Target, the IIB component of a PTS system from the Terrabacteria group: MNILLICNAGMSTGIMRLRLEDELKRRGIEGSVNAVPLVELDDYIESAEVFLLGPQIRFAKDDVAAKAGNKLTMVIAPQDFGAMNAKKVMDDIIGNGVNV

Starting binder, an antibody Fv: VH: QVQLVQSGAEVKKPGSSVKVSCKASGGTSSSEEISWVRQAPGQGLEYLGYIDFDQLSARYNQKFKGRVTITADKSTSTAYMELSSLRSEDTAVYYCARNGGVLLGGGRLGYWGQGTMVTVSS VL: DVVMTQSPLSLPVTLGQPASISCRSSQSVVEIEGIILLYWFQQRPGQSPRRLIYKASSRASGVPDRFSGSGSGTDFTLKISRVEAEDVGVYYCMQETVDQETFGQGTKLEIK

Here is the predicted structure of the unmutated complex.
Amino acid sequence: MNILLICNAGMSTGIMRLRLEDELKRRGIEGSVNAVPLVELDDYIESAEVFLLGPQIRFAKDDVAAKAGNKLTMVIAPQDFGAMNAKKVMDDIIGNGVNV
Amino acid sequence: QVQLVQSGAEVKKPGSSVKVSCKASGGTSSSEEISWVRQAPGQGLEYLGYIDFDQLSARYNQKFKGRVTITADKSTSTAYMELSSLRSEDTAVYYCARNGGVLLGGGRLGYWGQGTMVTVSS
Amino acid sequence: DVVMTQSPLSLPVTLGQPASISCRSSQSVVEIEGIILLYWFQQRPGQSPRRLIYKASSRASGVPDRFSGSGSGTDFTLKISRVEAEDVGVYYCMQETVDQETFGQGTKLEIK
């Protein structure tokens, strides 16, 4: 499962990326997590399987979803991002039908 | 072409509730979010909240917390806004709106429904 | 709460002359990667609102190029280079944060 985390650069983004990677390892799911700003999105379209938007860039969800095609695009809830709750985010990804 | 068609006008008594529908019809929808905005007679616009069809998650203007419920049925491309415990000051036109076309760089509230007049009177 | 204050509230304009509408935010409007989360809407008499401008300065599809938006931080402007009869209506600015969407109180544009 290759996850693309799209949000502002910063410490919170870096921490969330690492926690999502740890969650993949903990669940035995092969893959990676890349964190990028919106401007770099096009470089990762083909490799990414799941597109996660940080809550601050929710305004861009439709643009990202159009580029993602049938791949899952979702916005992380502000409370889940603020708490770095990668477990909840991963549960939501799986609950939206992404096979592991 | 994208069109948003709302349910018809309603007259309600204080203390009751109203449920307004908003159906996307016509061309292919690329937006998975519907917002709700209201306008009291002679007044400005007031944001109520939105729903995301993919996640079926809604966020509400805190002013309406506990009184507004926004839901969606993805199979019919229809969003619903329910306002409970109606008061006379809830008399307004209720609009749904969706995000702009993805080919034009997105943005919110790009296309608007025709509006639904809700009148609350005793 | 973020409060959006428009001026003037009433704007009588001679047909063919320019018009300028100000929108001031109580807090700096969100800007992410140069994208400013500020919008302008037009509501003609008896009609639904129509989006004119998004990202502070980008015209929505079908909006004539006589409309332009500008500004950053707390101060924003909508300009109409030459007012036409069809421009009569009420104009609203709007900002968004992660938690909140707020409109200005509106500016009524009329032909005098």

The site includes the target's charged Arg58, Lys61, Asp62 and Asp63, aromatic Phe59, and the stretches Pro37 to Val39 and Thr73 to Asp80. Binder residues are marked HC (heavy chain) or LC (light chain), unmarked residues are the target's, and numbering is sequential along each chain. Every structure and binding outcome here comes from computation, not experiment.

## Step 1: HC Q55M/LC I35Y

Problem: HC Gln55 lies against Met74 and Val75, hydrogen-bonding to the latter's backbone, while LC Ile35 touches Phe59. Plainly, does Q55M/I35Y help or harm binding?

Solution: It harms predicted binding, and no reliable complex emerges. Methionine cannot keep glutamine's hydrogen bond, and tyrosine may crowd Phe59; either could be responsible.

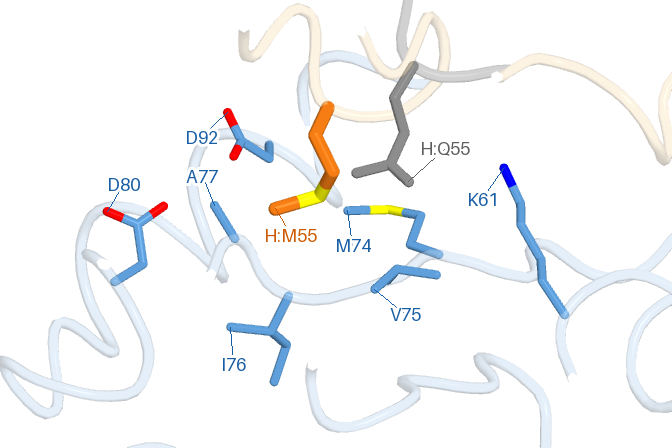
HC Q55M near target Met74 and Val75, with the old side chain gray, the new one orange and target residues blue. Dashes in these pictures mark polar contacts in a single prediction; a bond that most other predictions lack is treated as absent in the text.

## Step 2: HC E32K/E33P

Problem: HC Glu32 grazes Lys61 and Asp62, and HC Glu33 forms a salt bridge with Arg58. Any binding benefit from E32K/E33P?

Solution: None. It is a large predicted liability, leaving the binder's placement uncertain. Proline removes the bridging charge and may distort the loop, though the neighboring charge reversal could also contribute.

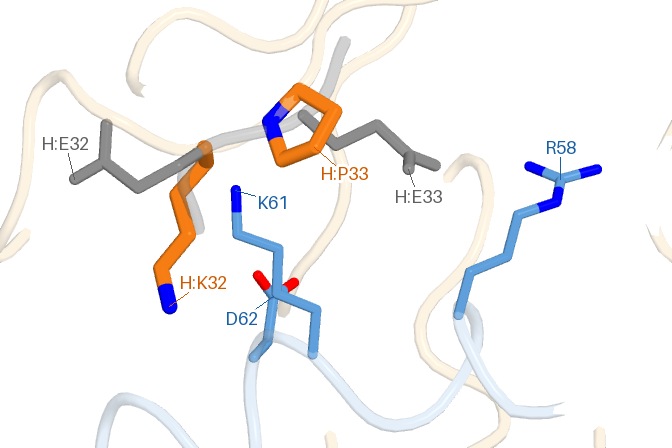
HC E32K/E33P beside target Arg58, Lys61 and Asp62.

## Step 3: HC S57D

Problem: HC Ser57 has no lasting contact with the target. Will the target be bound less tightly after S57D?

Solution: No, about equally tightly in the prediction, so serine stays. Aspartate forms a salt bridge with Lys88 but approaches Asp80 and Asp92, so attraction and repulsion may cancel.

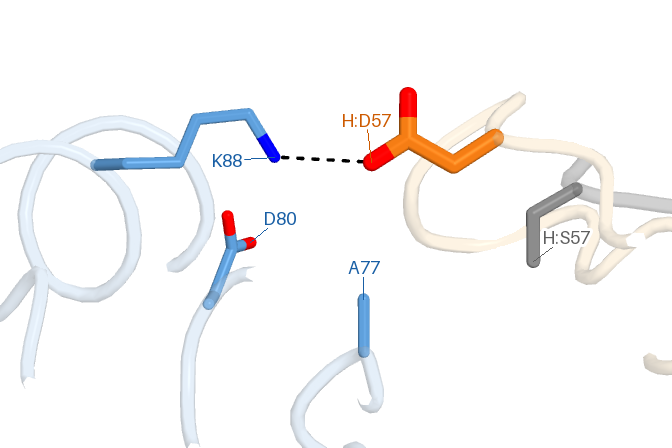
HC S57D near target Ala77, Asp80 and Lys88.

## Step 4: LC E33Q/L37K

Problem: LC Glu33 touches Pro37 and hydrogen-bonds to the backbone of Leu38 and Val39; LC Leu37 rests against Phe59. Does the E33Q/L37K variant bind more tightly than the best design so far?

Solution: No; predicted binding is much weaker, without a dependable structure. Glutamine may accept backbone hydrogen bonds less strongly, and lysine puts charge into a nonpolar contact.

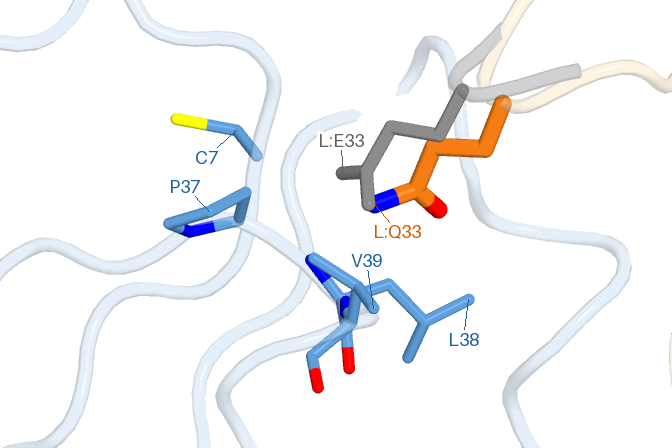
LC E33Q beside target Pro37, Leu38 and Val39.

## Step 5: HC D52A/LC V98Q

Problem: HC Asp52 forms a salt bridge with Lys61, and LC Val98 sits against Pro55. Does D52A/V98Q help or harm binding?

Solution: It greatly harms predicted binding, and the new contacts are uncertain. Losing the salt bridge, placing a polar amide against proline, or both could explain this.

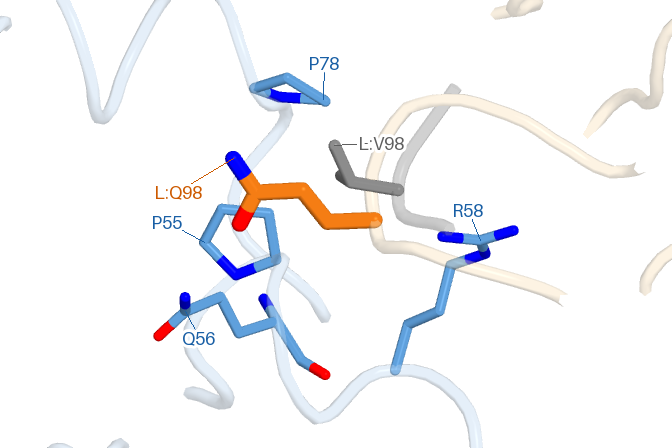
LC V98Q near target Pro55, Gln56 and Pro78.

## Step 6: HC Q55F/R59Y

Problem: HC Gln55 hydrogen-bonds to the Val75 backbone, while HC Arg59 sits near the similarly charged Arg58. Any binding benefit from Q55F/R59Y?

Solution: None; the predicted loss is large, with no convincing complex. Any relief from repulsion seems outweighed, perhaps by the missing hydrogen bond or the bulk of two rings.

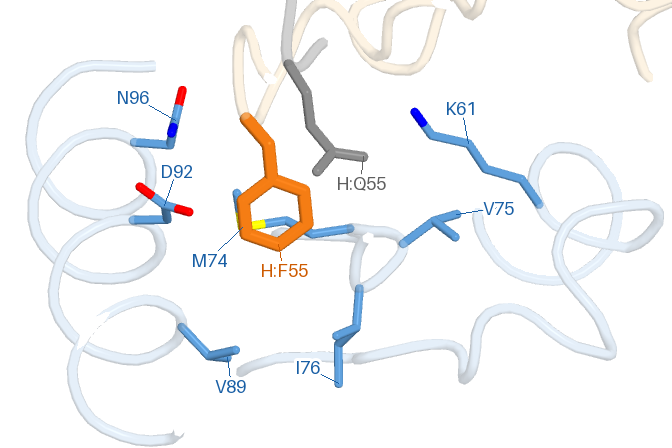
HC Q55F near target Met74, Val75 and Asp92.

## Step 7: HC G100R/LC E96D

Problem: HC Gly100 makes no consistent target contact, and LC Glu96 only brushes Arg58 and Phe59. Will the target be bound less tightly after G100R/E96D?

Solution: Yes, less tightly by prediction, with no settled binding geometry. The old contacts explain little, although replacing glycine could strain or crowd its loop.

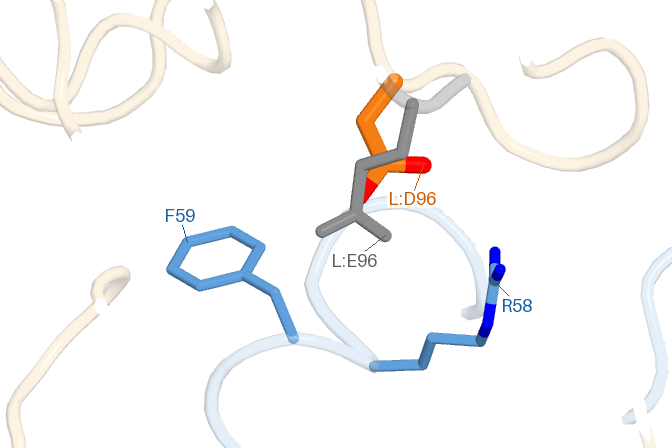
LC E96D beside target Arg58 and Phe59.

## Step 8: HC N99Y

Problem: HC Asn99 lies against Asp62 and hydrogen-bonds to it. Does the N99Y variant bind more tightly than the best design so far?

Solution: No; predicted binding is far weaker, and the binder cannot be placed reliably. This substitution acts alone, suggesting that a space suited to a small amide cannot accommodate tyrosine's ring.

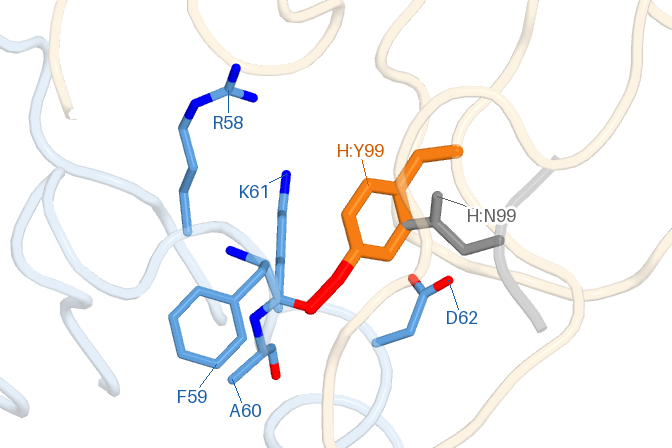
HC N99Y near target Arg58, Phe59 and Asp62.

## Step 9: HC Q55N/S57D

Problem: HC Gln55 contacts Met74 and Val75, while HC Ser57 lacks a steady partner. Plainly, does Q55N/S57D help or harm binding?

Solution: It helps predicted binding, and both substitutions are carried forward. HC Asn55 only skims the target, while HC Asp57 touches Ala77 and bridges to Lys88, despite nearby Asp80. Elsewhere, HC Asp54 gains contacts with Met74 and Asn96, and two like-charge encounters with Arg58 disappear. Since S57D alone was neutral, the shorter amide probably matters, by itself or with the aspartate, perhaps letting the loop settle differently.

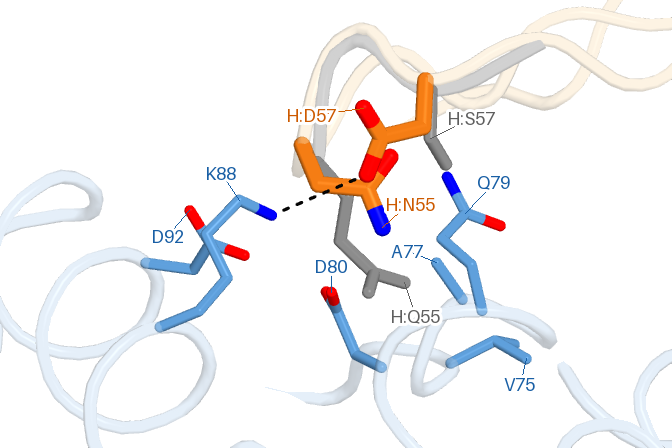
HC Q55N/S57D near target Val75, Ala77 and Lys88, with the old binder laid onto the new pose.

## Step 10: HC N99R/LC K55S

Problem: HC Asn99 now only grazes Asp62, and LC Lys55 forms a salt bridge with Asp63. Any binding benefit from N99R/K55S?

Solution: None. It is a major predicted liability and yields no trustworthy structure. Arginine, like tyrosine, may be too large here despite complementing Asp62, but the lost salt bridge could matter as much.

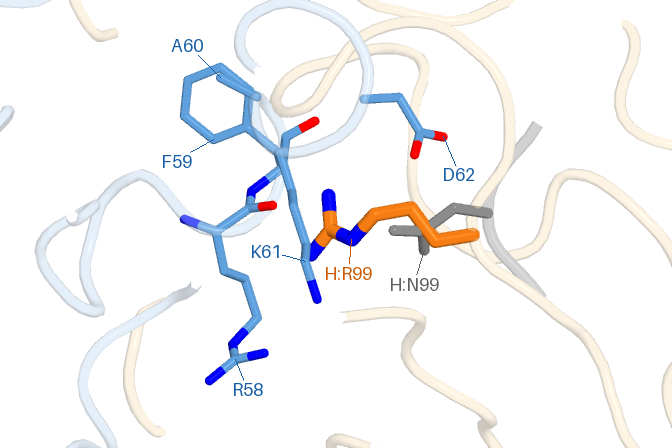
HC N99R near target Phe59 and Asp62, with the variant laid onto the earlier design's pose.

## Step 11: HC R108S

Problem: HC Arg108 lies against Arg58 and Phe59. Will the target be bound less tightly after R108S?

Solution: Yes, less tightly in the model. Serine scarcely reaches Arg58, and HC Asp57 loses its Lys88 bridge, although new hydrogen bonds form to Val75 and Gln79. Arginine's long side chain probably supplies packing worth having even beside another positive charge.

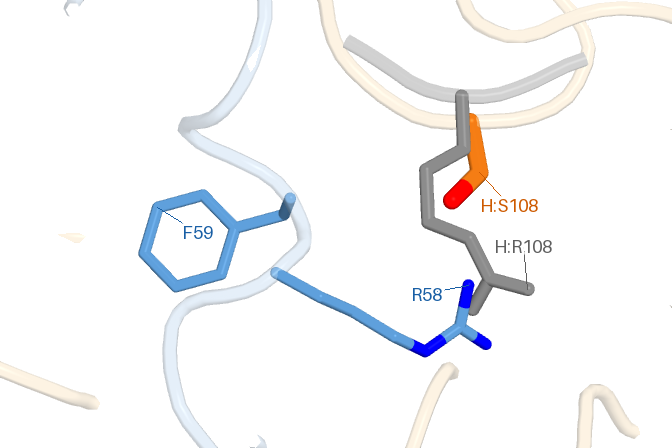
HC R108S beside target Arg58 and Phe59.

## Step 12: HC S31R/D54E

Problem: HC Ser31 brushes Lys61. HC Asp54 bridges to Lys61, touches Met74 and hydrogen-bonds through its backbone to Asn96. Does S31R/D54E bind the target more tightly than the best design so far?

Solution: No; predicted binding is weaker. Glutamate keeps all three contacts and the HC Arg31 backbone hydrogen-bonds to Lys61, so these contacts do not explain the loss. Renewed repulsion between HC Arg108 and target Arg58 may contribute.

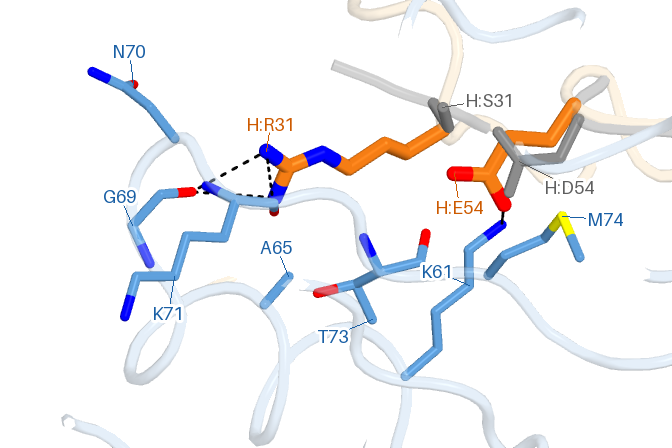
HC S31R/D54E near target Lys61, Asn70 and Met74.

## Step 13: LC I32V

Problem: LC Ile32 rests against Gln56 and Ile57. Does I32V help or harm binding?

Solution: It helps predicted binding and is kept. Valine contacts Phe59 instead, joining LC Ile35 and LC Leu37. Being one carbon smaller may let it fit better into this nonpolar cluster.

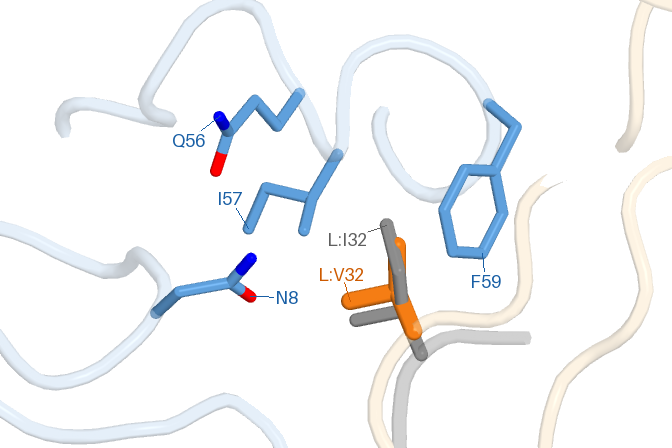
LC I32V beside target Gln56, Ile57 and Phe59.

## Step 14: HC S30K/S31N

Problem: HC Ser30 lightly touches Lys61, and HC Ser31 now grazes Asp62. Any binding benefit from S30K/S31N?

Solution: Yes, a predicted benefit, and both are kept. HC Asn31 settles against Lys61, while HC Lys30 just reaches Asn70. HC Asn99 regains its hydrogen bond to Asp62, though HC Asp54 leaves Met74. A closer fit around Lys61 and Asp62 may explain the gain, but neither substitution can be credited alone.

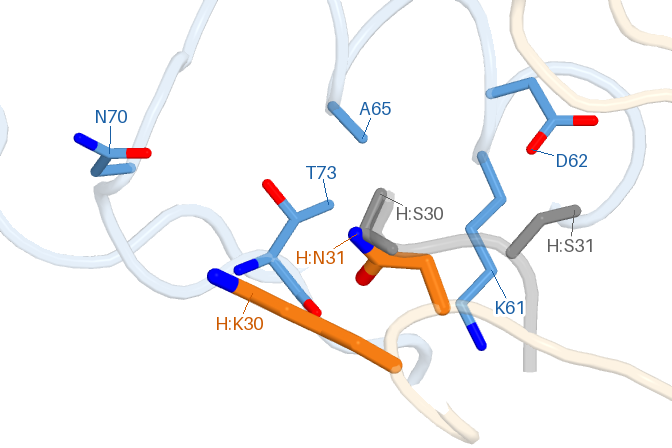
HC S30K/S31N near target Lys61, Asp62 and Asn70.

## Step 15: LC E33W/K55Y

Problem: LC Glu33 lies along Pro37 to Val39, making backbone hydrogen bonds, and LC Lys55 pairs with Asp63. Will the target be bound less tightly after E33W/K55Y?

Solution: Yes, far less tightly by prediction, with no credible bound arrangement. The rings probably cannot replace either charged group's interactions and may also crowd the interface.

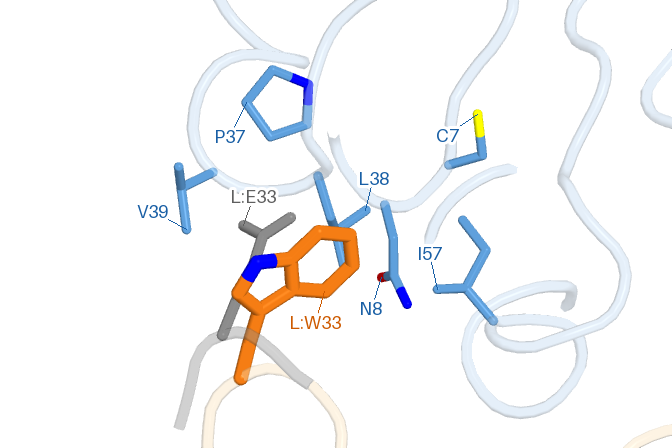
LC E33W beside target Pro37, Leu38 and Val39.

## Step 16: HC K30L/R59G

Problem: HC Lys30 and HC Arg59 make only glancing contact with Asn70 and Pro78, respectively. Does K30L/R59G bind more tightly than the best design so far?

Solution: No; predicted binding is much weaker, and the complex is poorly defined. Such light contacts do not explain this, though glycine might loosen the local backbone.

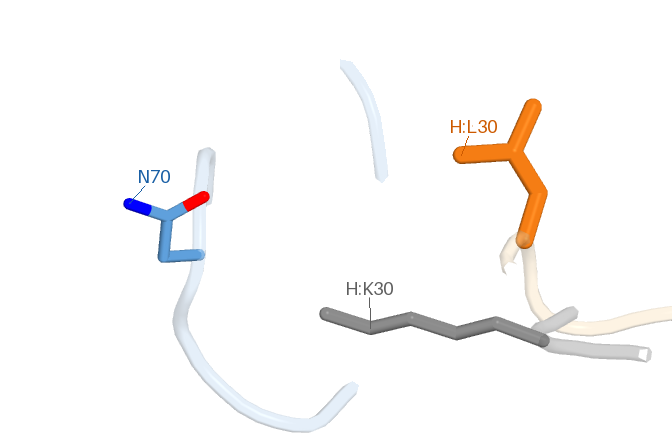
HC K30L near target Asn70.

## What this target wants

The overall best design carries HC S30K/S31N/Q55N/S57D and LC I32V, and is predicted to bind far better than the start.

Its sequence: VH: QVQLVQSGAEVKKPGSSVKVSCKASGGTSKNEEISWVRQAPGQGLEYLGYIDFDNLDARYNQKFKGRVTITADKSTSTAYMELSSLRSEDTAVYYCARNGGVLLGGGRLGYWGQGTMVTVSS VL: DVVMTQSPLSLPVTLGQPASISCRSSQSVVEVEGIILLYWFQQRPGQSPRRLIYKASSRASGVPDRFSGSGSGTDFTLKISRVEAEDVGVYYCMQETVDQETFGQGTKLEIK

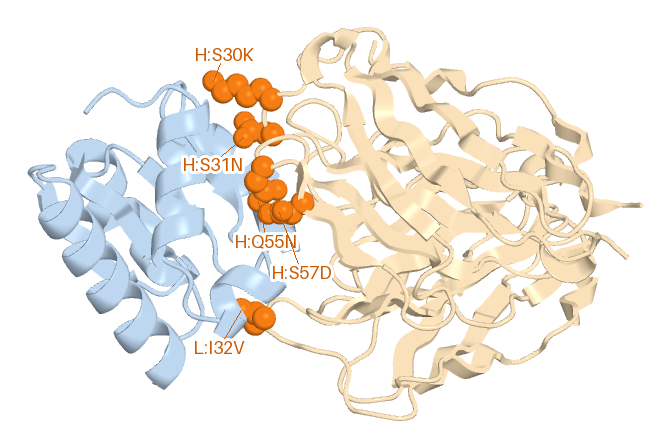
The whole final complex, with the target pale blue, the binder pale orange and side chains that differ from the start as orange spheres.

The predictions favor complementary charges at the center: acidic HC Glu33, HC Asp52 and HC Asp54 facing Arg58 and Lys61, and basic LC Lys55 facing Asp63. Around Phe59 they favor aliphatic LC Val32, LC Ile35 and LC Leu37, together with the long HC Arg108. At the edges, LC Glu33 engages the backbone of Leu38 and Val39, and nonpolar LC Val98 meets Pro55.

The favored design also places small amides at HC 31, 55 and 99, against Lys61, Val75 and Asp62 respectively. HC Asp57 reaches Lys88, but comes with a predicted gain only alongside HC Asn55.

The clearest things to avoid, each isolated by a single substitution, are a bulky ring at HC 99 and shortening HC Arg108 to serine. Less specifically, the paired predictions argue against removing the central salt bridges, putting polar groups into the light chain's nonpolar contacts, or placing large hydrophobic residues at HC 55 or LC 33.